The target is a bacterial ferredoxin family protein.

Target sequence: MSGGYYMGIPRERIPWAPTVRQEVCSGCQSCVETCPNDVLAFDEQKSHAIVVKPLVCVVLCDKCAQFCPEDAIIFPDRIEFRKQLLQLARDSRQTPSPA

Starting antibody Fv, numbered sequentially along each chain: VH: QVQLPESGPRLVKPSETLSLTCSVSGESSSIDNHNWTWIRQHPGKGLEWIGNIRRKSSAYYSPSLKTRLTISIDTSKNQFYLRLNSATAADTAVYYCARQPRTYVSRRHVFIGMDVWGQGTTVTVSS VL: DIVMTQSPLSLPVTPGEPASISCRSSQSLLLKSGRSLLDWYLQKPGQSPQLLIYLGSNRASGVPDRFSGSGSGTYFTLKISRVEAEDVGVYYCMQDLYMFDTFGQGTKVEIK

Co-folded model of the target and the binder:
Amino acid sequence: MSGGYYMGIPRERIPWAPTVRQEVCSGCQSCVETCPNDVLAFDEQKSHAIVVKPLVCVVLCDKCAQFCPEDAIIFPDRIEFRKQLLQLARDSRQTPSPA
Amino acid sequence: QVQLPESGPRLVKPSETLSLTCSVSGESSSIDNHNWTWIRQHPGKGLEWIGNIRRKSSAYYSPSLKTRLTISIDTSKNQFYLRLNSATAADTAVYYCARQPRTYVSRRHVFIGMDVWGQGTTVTVSS
Amino acid sequence: DIVMTQSPLSLPVTPGEPASISCRSSQSLLLKSGRSLLDWYLQKPGQSPQLLIYLGSNRASGVPDRFSGSGSGTYFTLKISRVEAEDVGVYYCMQDLYMFDTFGQGTKVEIK
């Protein structure tokens, strides 16, 4: 389990991570190289990027999508996701995560 | 030659909004191809990164300023903007805009450092 | 969140001699490629900053080869093999790892 918290919310309860549209990925690996947390890896057999560690993606970071020339990397909408974060923070104070 | 003149009021009263424009000239491609950055430098001090705007109008802000800061871009005018609300004397600085180009290095796309800078514009926040 | 610390903050130099500036980051800037997201800038007196080095060790266009960057991860060095009078100014390192960039405090290089 991730031991991290964001806004008092356990990281594993925060659904912020990239999604790879594998059908448009060119296999250039720019996204894999730019992420210091190894969220993405390259599938050598299928020649596209895959998400392997979604829980170490920095919340609200979409830098890997900025490096993707094919726009193959999708994140949730940041404005709507901030609203979701506020709701999750309220829910976490009312129902603390179990040990 | 790419040039990035900064413009806007040089004197701002406390509590008012500091607004600056960076005009991009000499760029042969769409300005959507690069990241565009604002930096400031207080009198006698070092450089402070303020924020940027990236492809598809995705903006990032310094944590210390993010509650007051908006950065936006108008690609039809080749301009990007800085808006800093509720100005105080602590916002007195020289403000620079800069280009962070997207390029191809070692078979991968990256944004390299800020390779073109404006000449800077001094903004004083004083009553 | 990433703190960049430069040393020294003031560096008097004699023209013709080498000079070295260090920069330490509070977190690793290392990418899988072996490159680090660390840039060096020079601000000459009365001028806007200019890019010297990007990705730890790559010289920007037009930068003389007497400038070199080295280091990886958390510790970086900018070297000037033979200082010239035009090299005076303030040198900054900067990290570009996540969503926020951070400059070091600057190192003022001046002629003794």

All structures and binding effects here are computed estimates that only experiments could confirm.

Round 1 replaces L with W at light-chain position 97, in CDR-L3. The leucine rests on target P36 and makes a backbone hydrogen bond to K63. The variant is predicted to underperform the running best, the starting design, by a wide margin. It cannot be placed reliably on the target, possibly because the indole is too large for the space beside P36.

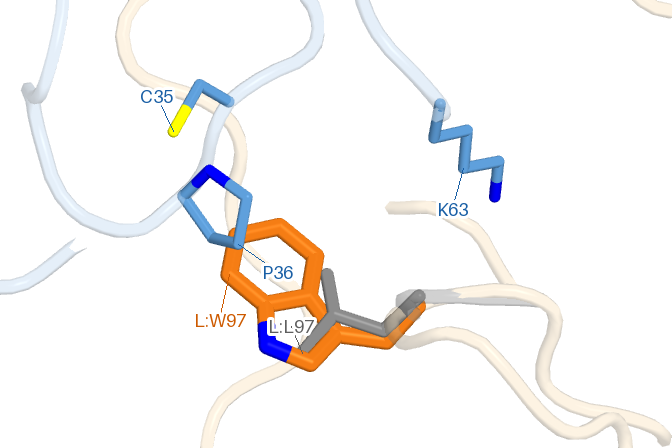
Light-chain L to W at position 97, laid onto the earlier pose near target C35, P36 and K63, with the old side chain gray, the new one orange and target residues blue. Here and below, any dashes link polar atoms that lie close in one sampled model; the discussion ignores those that don't recur across predictions.

Round 2 combines K to Y at heavy-chain position 56 with Y to E at light-chain position 98. The lysine only grazes target D71, while the tyrosine lies against P36 and V58 and hydrogen-bonds to N37. The predicted consequence is greatly weakened binding. No dependable pose emerges. A carboxylate probably suits the nonpolar P36 and V58 poorly, though either replacement could be responsible.

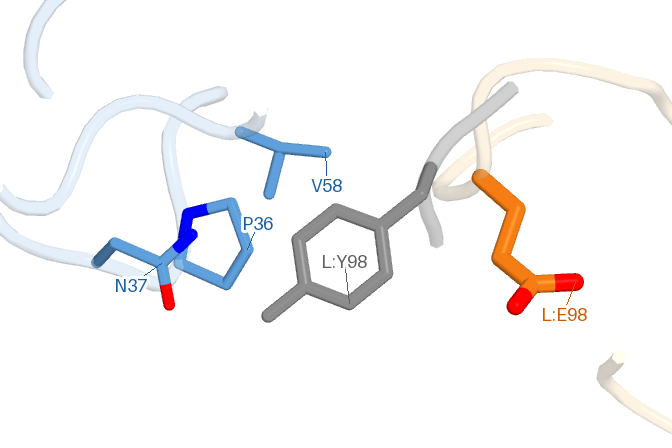
Light-chain Y to E at position 98, with target P36, N37 and V58.

Round 3 makes heavy-chain R to Y at position 102 and V to L at 110, with light-chain L to F at 30 and L to N at 37. The heavy-chain residues contact target P69 and F67 respectively, and the light-chain leucines brush P36 and K63. The computed effect on binding is unfavorable. The pose is uncertain, so contacts cannot identify the cause.

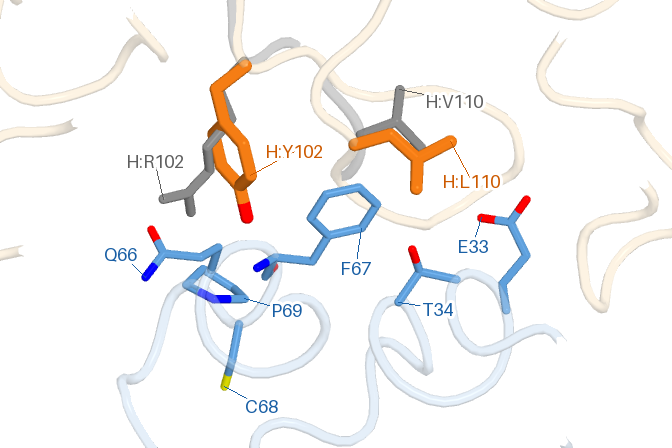
Heavy-chain R to Y at position 102 and V to L at 110, laid onto the earlier pose near target Q66, F67 and P69.

Round 4 makes heavy-chain R to K at position 55 and R to V at 102, with light-chain L to Q at 31 and K to D at 32. Heavy-chain R55 hydrogen-bonds to target Q66 and C68 and pairs with D71, and R102 touches P69. Light-chain L31 meets target T34, and K32 forms a salt bridge with D38. This variant is expected to bind much more weakly than the running best. Its placement is unresolved. Putting an acid opposite target D38 is one plausible cause.

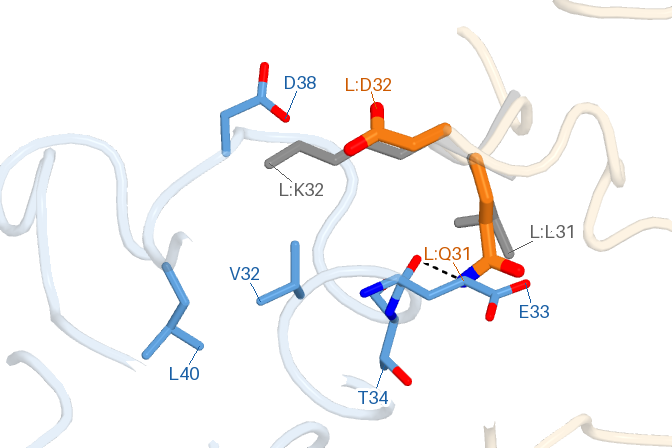
Light-chain K to D at position 32 and L to Q at 31, with target E33, T34 and D38.

Round 5 makes heavy-chain Y to D at position 60, in CDR-H2, and V to L at 110, in CDR-H3. The tyrosine hydrogen-bonds to target D62 and leans on R78, and the valine contacts F67. The binder is predicted to outperform the running best, and both replacements carry forward. The aspartate forms a salt bridge with target R78 and a hydrogen bond to Q66, while the leucine stays on F67. The new charge pair may outweigh the repulsion from nearby target D62, but the leucine could also contribute.

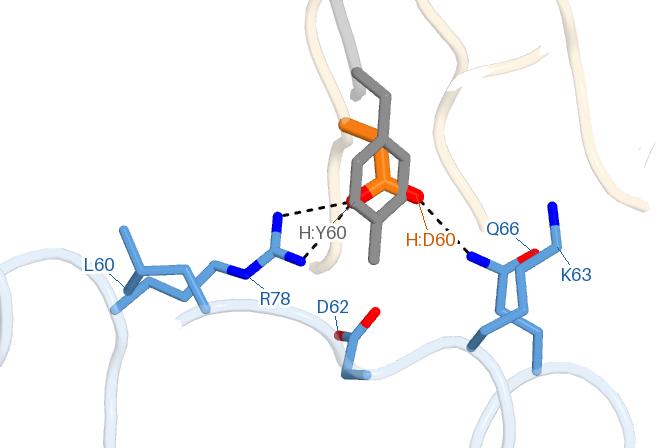
Heavy-chain Y to D at position 60, with target D62, Q66 and R78.

Round 6 pairs R to Y at heavy-chain position 54 with L to I at light-chain position 31. The arginine sits against target Q66, and the leucine against E33 and T34. The modelled consequence is roughly preserved binding, and the running best stands. The tyrosine covers target A65 and Q66 and hydrogen-bonds to the C68 backbone, while the isoleucine keeps the leucine's partners. Either both changes matter little or their effects cancel.

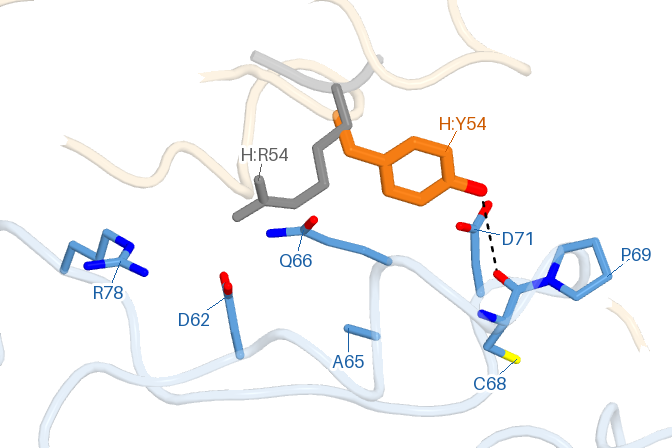
Heavy-chain R to Y at position 54, with target A65, Q66 and C68.

Round 7 makes S to E at heavy-chain position 58 and Y to I at light-chain position 98. The serine has no steady target contact, and the tyrosine rests on target P36. The predicted effect on binding is unfavorable. The isoleucine reaches target P36 and V58. The glutamate pairs with R78 but lies near D62, and heavy-chain D60 loses its hydrogen bond to target Q66. A second acid may crowd this spot with negative charge, although the isoleucine cannot be ruled out.

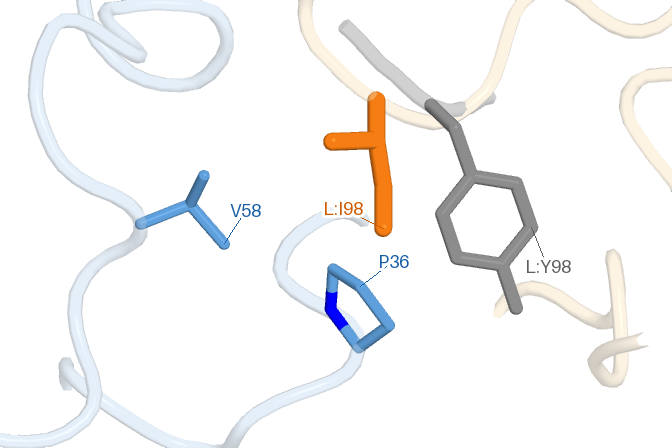
Light-chain Y to I at position 98, with target P36 and V58.

Round 8 makes heavy-chain R to K at position 54 and A to T at 59, with light-chain Y to H at 98 and M to S at 99. In that order, the old residues touch target Q66, bond through the backbone to R78, rest on P36, and lie against L60 and C61. Binding is expected to be far weaker than for the running best. No reliable pose results. Lost nonpolar contact in CDR-L3 is one possible reason among several.

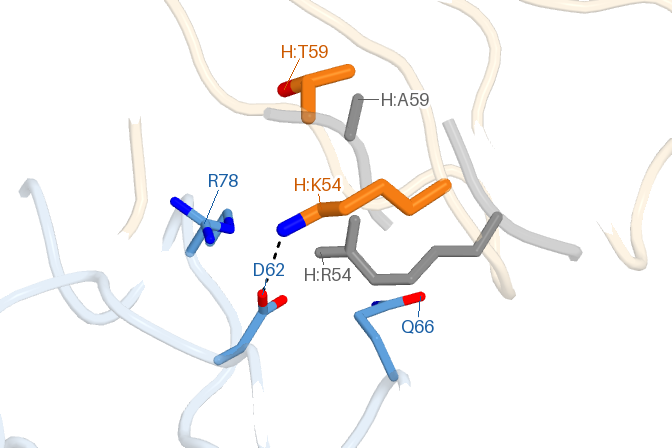
Heavy-chain R to K at position 54 and A to T at 59, with target D62, Q66 and R78.

Round 9 changes only Y to Q at light-chain position 98, where the ring lies on target P36. The binder is predicted to fall far short of the running best. The model finds no convincing pose. This lone replacement suggests that the proline needs a hydrophobic partner, which a flexible amide does not supply.

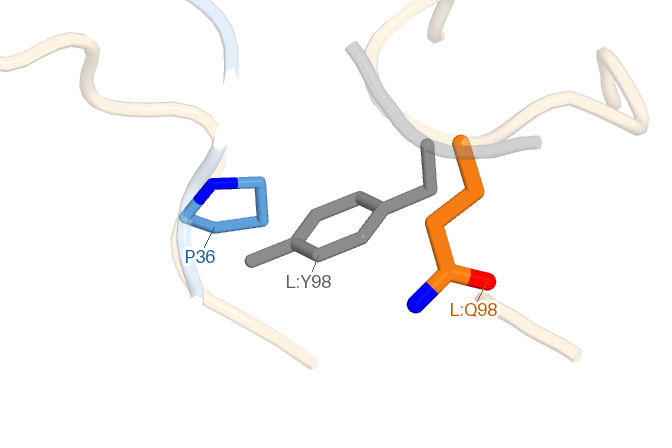
Light-chain Y to Q at position 98, with target P36.

Round 10 changes H to Y at heavy-chain position 109. The histidine contacts target C28 and P69 and makes a backbone hydrogen bond to S30. The computed consequence is strengthened binding, and the tyrosine carries forward. It keeps the S30 bond and the P69 contact. Elsewhere, heavy-chain S58 gains a hydrogen bond to target R78 and light-chain L97 settles on P36, while some other polar contacts lapse. The larger ring may cover P69 better, but the contacts do not clearly explain the gain.

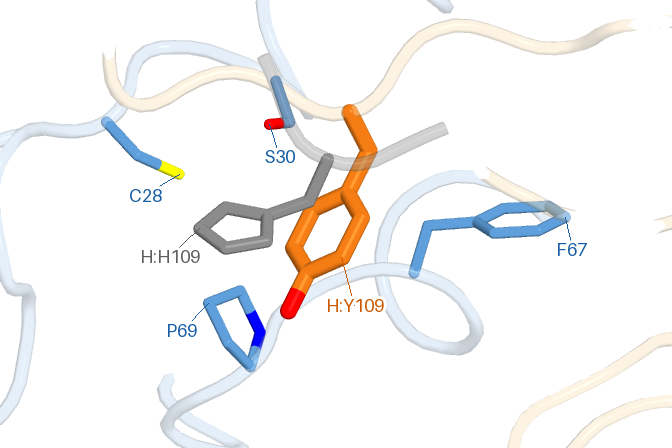
Heavy-chain H to Y at position 109, with target C28, S30 and P69.

Round 11 makes heavy-chain D to K at position 32, R to Y at 54, R to I at 102 and R to N at 108. The aspartate has no steady contact. R54 meets target Q66, R102 now lies on F67, and R108 hydrogen-bonds to Q29 and pairs with E33. The predicted effect on binding is favorable, and all four replacements are kept.

The lysine also lacks a steady partner, and the tyrosine and isoleucine stay on target Q66 and F67. The asparagine hydrogen-bonds to the backbone of target C28 and Q29 and fits against S30 and E33. A short amide may suit that exposed backbone, and an aliphatic side chain the phenyl ring, but the credit cannot be divided.

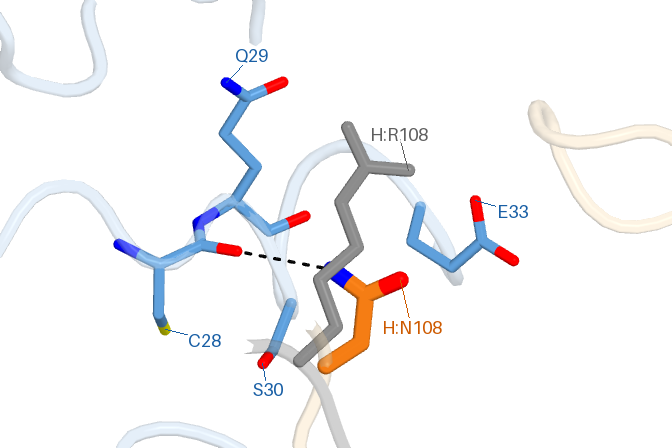
Heavy-chain R to N at position 108, with target C28, Q29, S30 and E33.

Round 12 makes heavy-chain S to Y at position 58, I to P at 102, N to T at 108 and Y to D at 109. The serine hydrogen-bonds to target D62 and R78, the isoleucine contacts F67, the asparagine bonds to the C28 and Q29 backbone, and the tyrosine meets S30 and P69. This variant is predicted to show much weaker binding than the running best. Its pose is undetermined. The proline could distort CDR-H3, and the aspartate takes the ring away from target P69, but neither is tested alone.

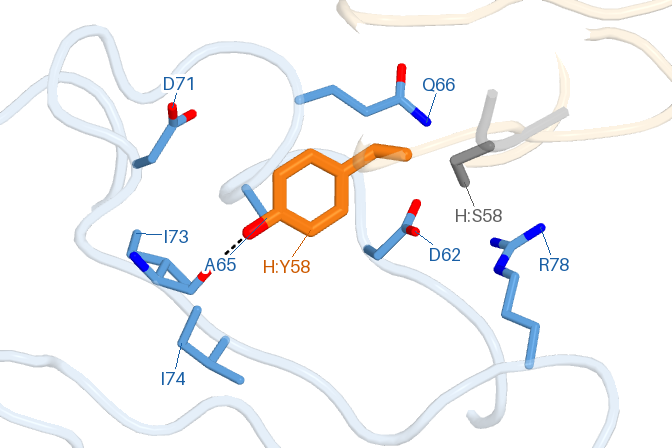
Heavy-chain S to Y at position 58, with target D62, Q66 and R78.

Round 13 tests L to I at light-chain position 31 by itself. The leucine touches target E33 and T34. The binder is predicted to underperform the running best. The isoleucine keeps only T34. Heavy-chain K56, S58 and N108 lose polar contacts with target D71, R78 and C28, though new hydrogen bonds to Q66 and E33 appear. Branching nearer the backbone may shift how this particular design sits.

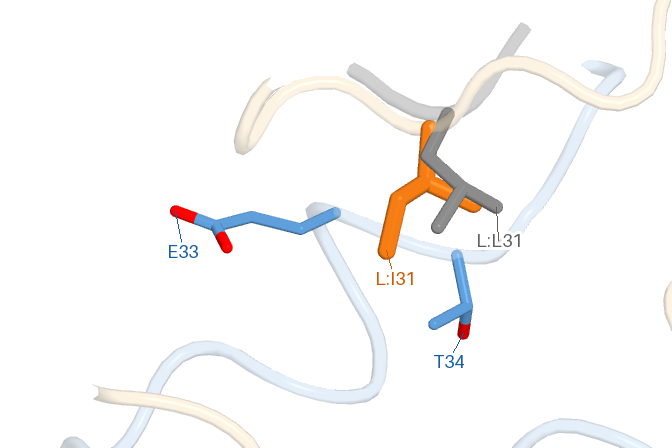
Light-chain L to I at position 31, with target E33 and T34.

Round 14 changes M to Y at light-chain position 99, which lies against target C61. The modelled consequence is sharply weakened binding. The tyrosine contacts target V58 instead, and light-chain K32 loses its backbone hydrogen bond and packing with target E33. A rigid ring probably cannot follow the flexible methionine into the space by C61.

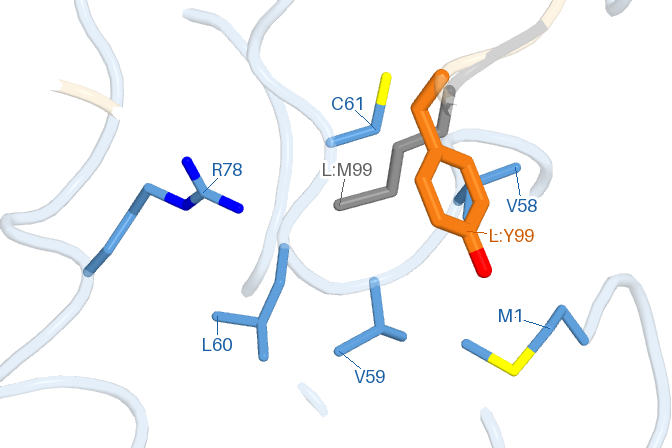
Light-chain M to Y at position 99, with target V58, L60 and C61.

Round 15 combines R to S at heavy-chain position 107 with L to I at light-chain position 31. The arginine skims target C28 and Q29, and the leucine contacts E33 and T34. The computed effect on binding is strongly unfavorable. The serine only brushes target C28 and S30, the isoleucine keeps T34, and heavy-chain N108 loses its hold on target C28 and S30. The drop exceeds that for the isoleucine alone, so the arginine seems to matter despite its faint contacts, perhaps through its charge.

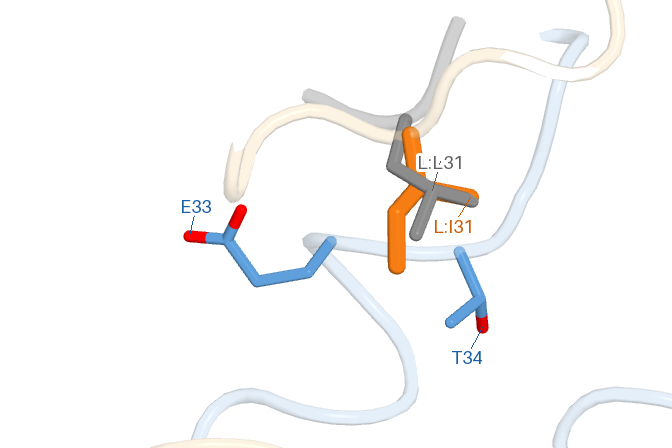
Light-chain L to I at position 31, beside target E33 and T34.

Round 16 makes heavy-chain Y to R at position 104, with light-chain L to I at 31 and Y to L at 98. Heavy-chain Y104 has no steady contact. Light-chain L31 touches target E33 and T34, and Y98 rests on P36 with a backbone hydrogen bond to K63. The variant is expected to bind more strongly than the running best, and all three replacements carry forward.

The new leucine spans target P36 and V58 and keeps the K63 bond, while the isoleucine touches T34. The new arginine has no steady partner, but heavy-chain R107 now hydrogen-bonds to target Q29 and pairs with E33. Since the isoleucine is unfavorable alone, the gain likely comes from the leucine's nonpolar fit, an indirect effect of the arginine, or the combination.

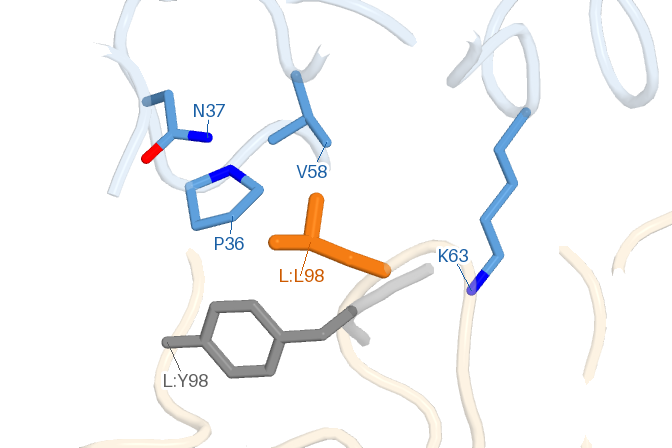
Light-chain Y to L at position 98, with target P36, V58 and K63.

Round 17 makes heavy-chain S to G at position 106, with light-chain S to I at 33 and D to N at 96. The heavy-chain serine has no steady contact, the light-chain serine grazes target E33, and the aspartate holds K63 through a salt bridge and a backbone hydrogen bond. The binder is predicted to underperform the running best by a wide margin. The glycine makes no steady contact, the isoleucine meets target E33, and the asparagine keeps only the backbone bond. The lost salt bridge is a likely cause, although glycine may also loosen CDR-H3, where N108 lets go of target C28.

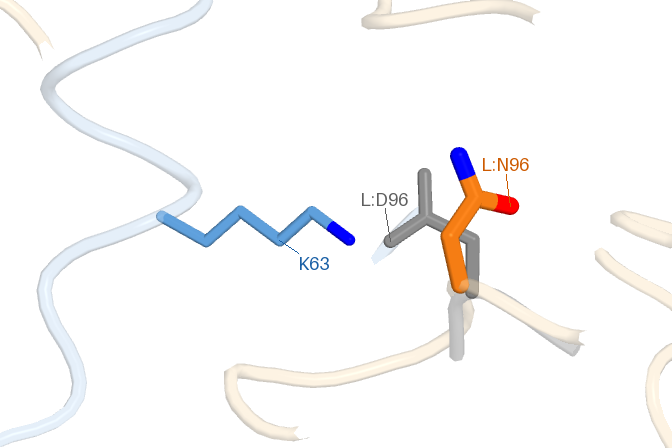
Light-chain D to N at position 96, with target K63.

The overall best is the round 16 design, which has a confidently modelled interface and is predicted to bind far better than the start. It carries heavy-chain K32, Y54, D60, I102, R104, N108, Y109 and L110, and light-chain I31 and L98.

Final sequence: VH: QVQLPESGPRLVKPSETLSLTCSVSGESSSIKNHNWTWIRQHPGKGLEWIGNIYRKSSADYSPSLKTRLTISIDTSKNQFYLRLNSATAADTAVYYCARQPITRVSRNYLFIGMDVWGQGTTVTVSS VL: DIVMTQSPLSLPVTPGEPASISCRSSQSLLIKSGRSLLDWYLQKPGQSPQLLIYLGSNRASGVPDRFSGSGSGTYFTLKISRVEAEDVGVYYCMQDLLMFDTFGQGTKVEIK

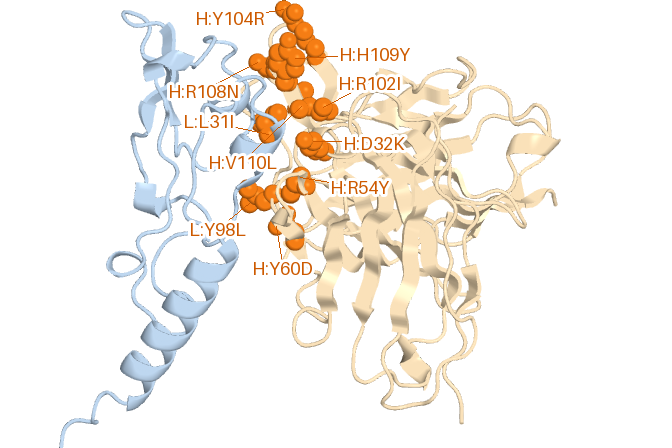
The final complex, with the target pale blue, the binder pale orange and side chains that differ from the start as orange spheres.

Against this target, the predictions favor hydrophobic side chains at light-chain positions 97 to 99, with leucines over target P36 and V58 and a flexible methionine by L60 and C61. In the heavy chain they favor tyrosine at 109 on target P69, with isoleucine at 102 and phenylalanine at 111 on F67, and tyrosine at 54 on Q66. The favored design also matches the target's charges: light-chain D96 and heavy-chain D60 face target K63 and R78, while light-chain K32 and heavy-chain R55 and R107 face target D38, D71 and E33. Short polar residues supply hydrogen bonds, heavy-chain S58 to target D62 and R78, and heavy-chain N108 to target E33 and the C28 backbone.

The clearest things to avoid, each predicted from a lone replacement, are bulky rings at light-chain positions 97 and 99 and a polar side chain such as glutamine at 98. Isoleucine at light-chain 31 is unfavorable alone and appears in an improved design only alongside other changes. Less certainly, since the evidence comes from combined replacements, the predictions disfavor removing or reversing the paired charges, or adding another acid near target D62.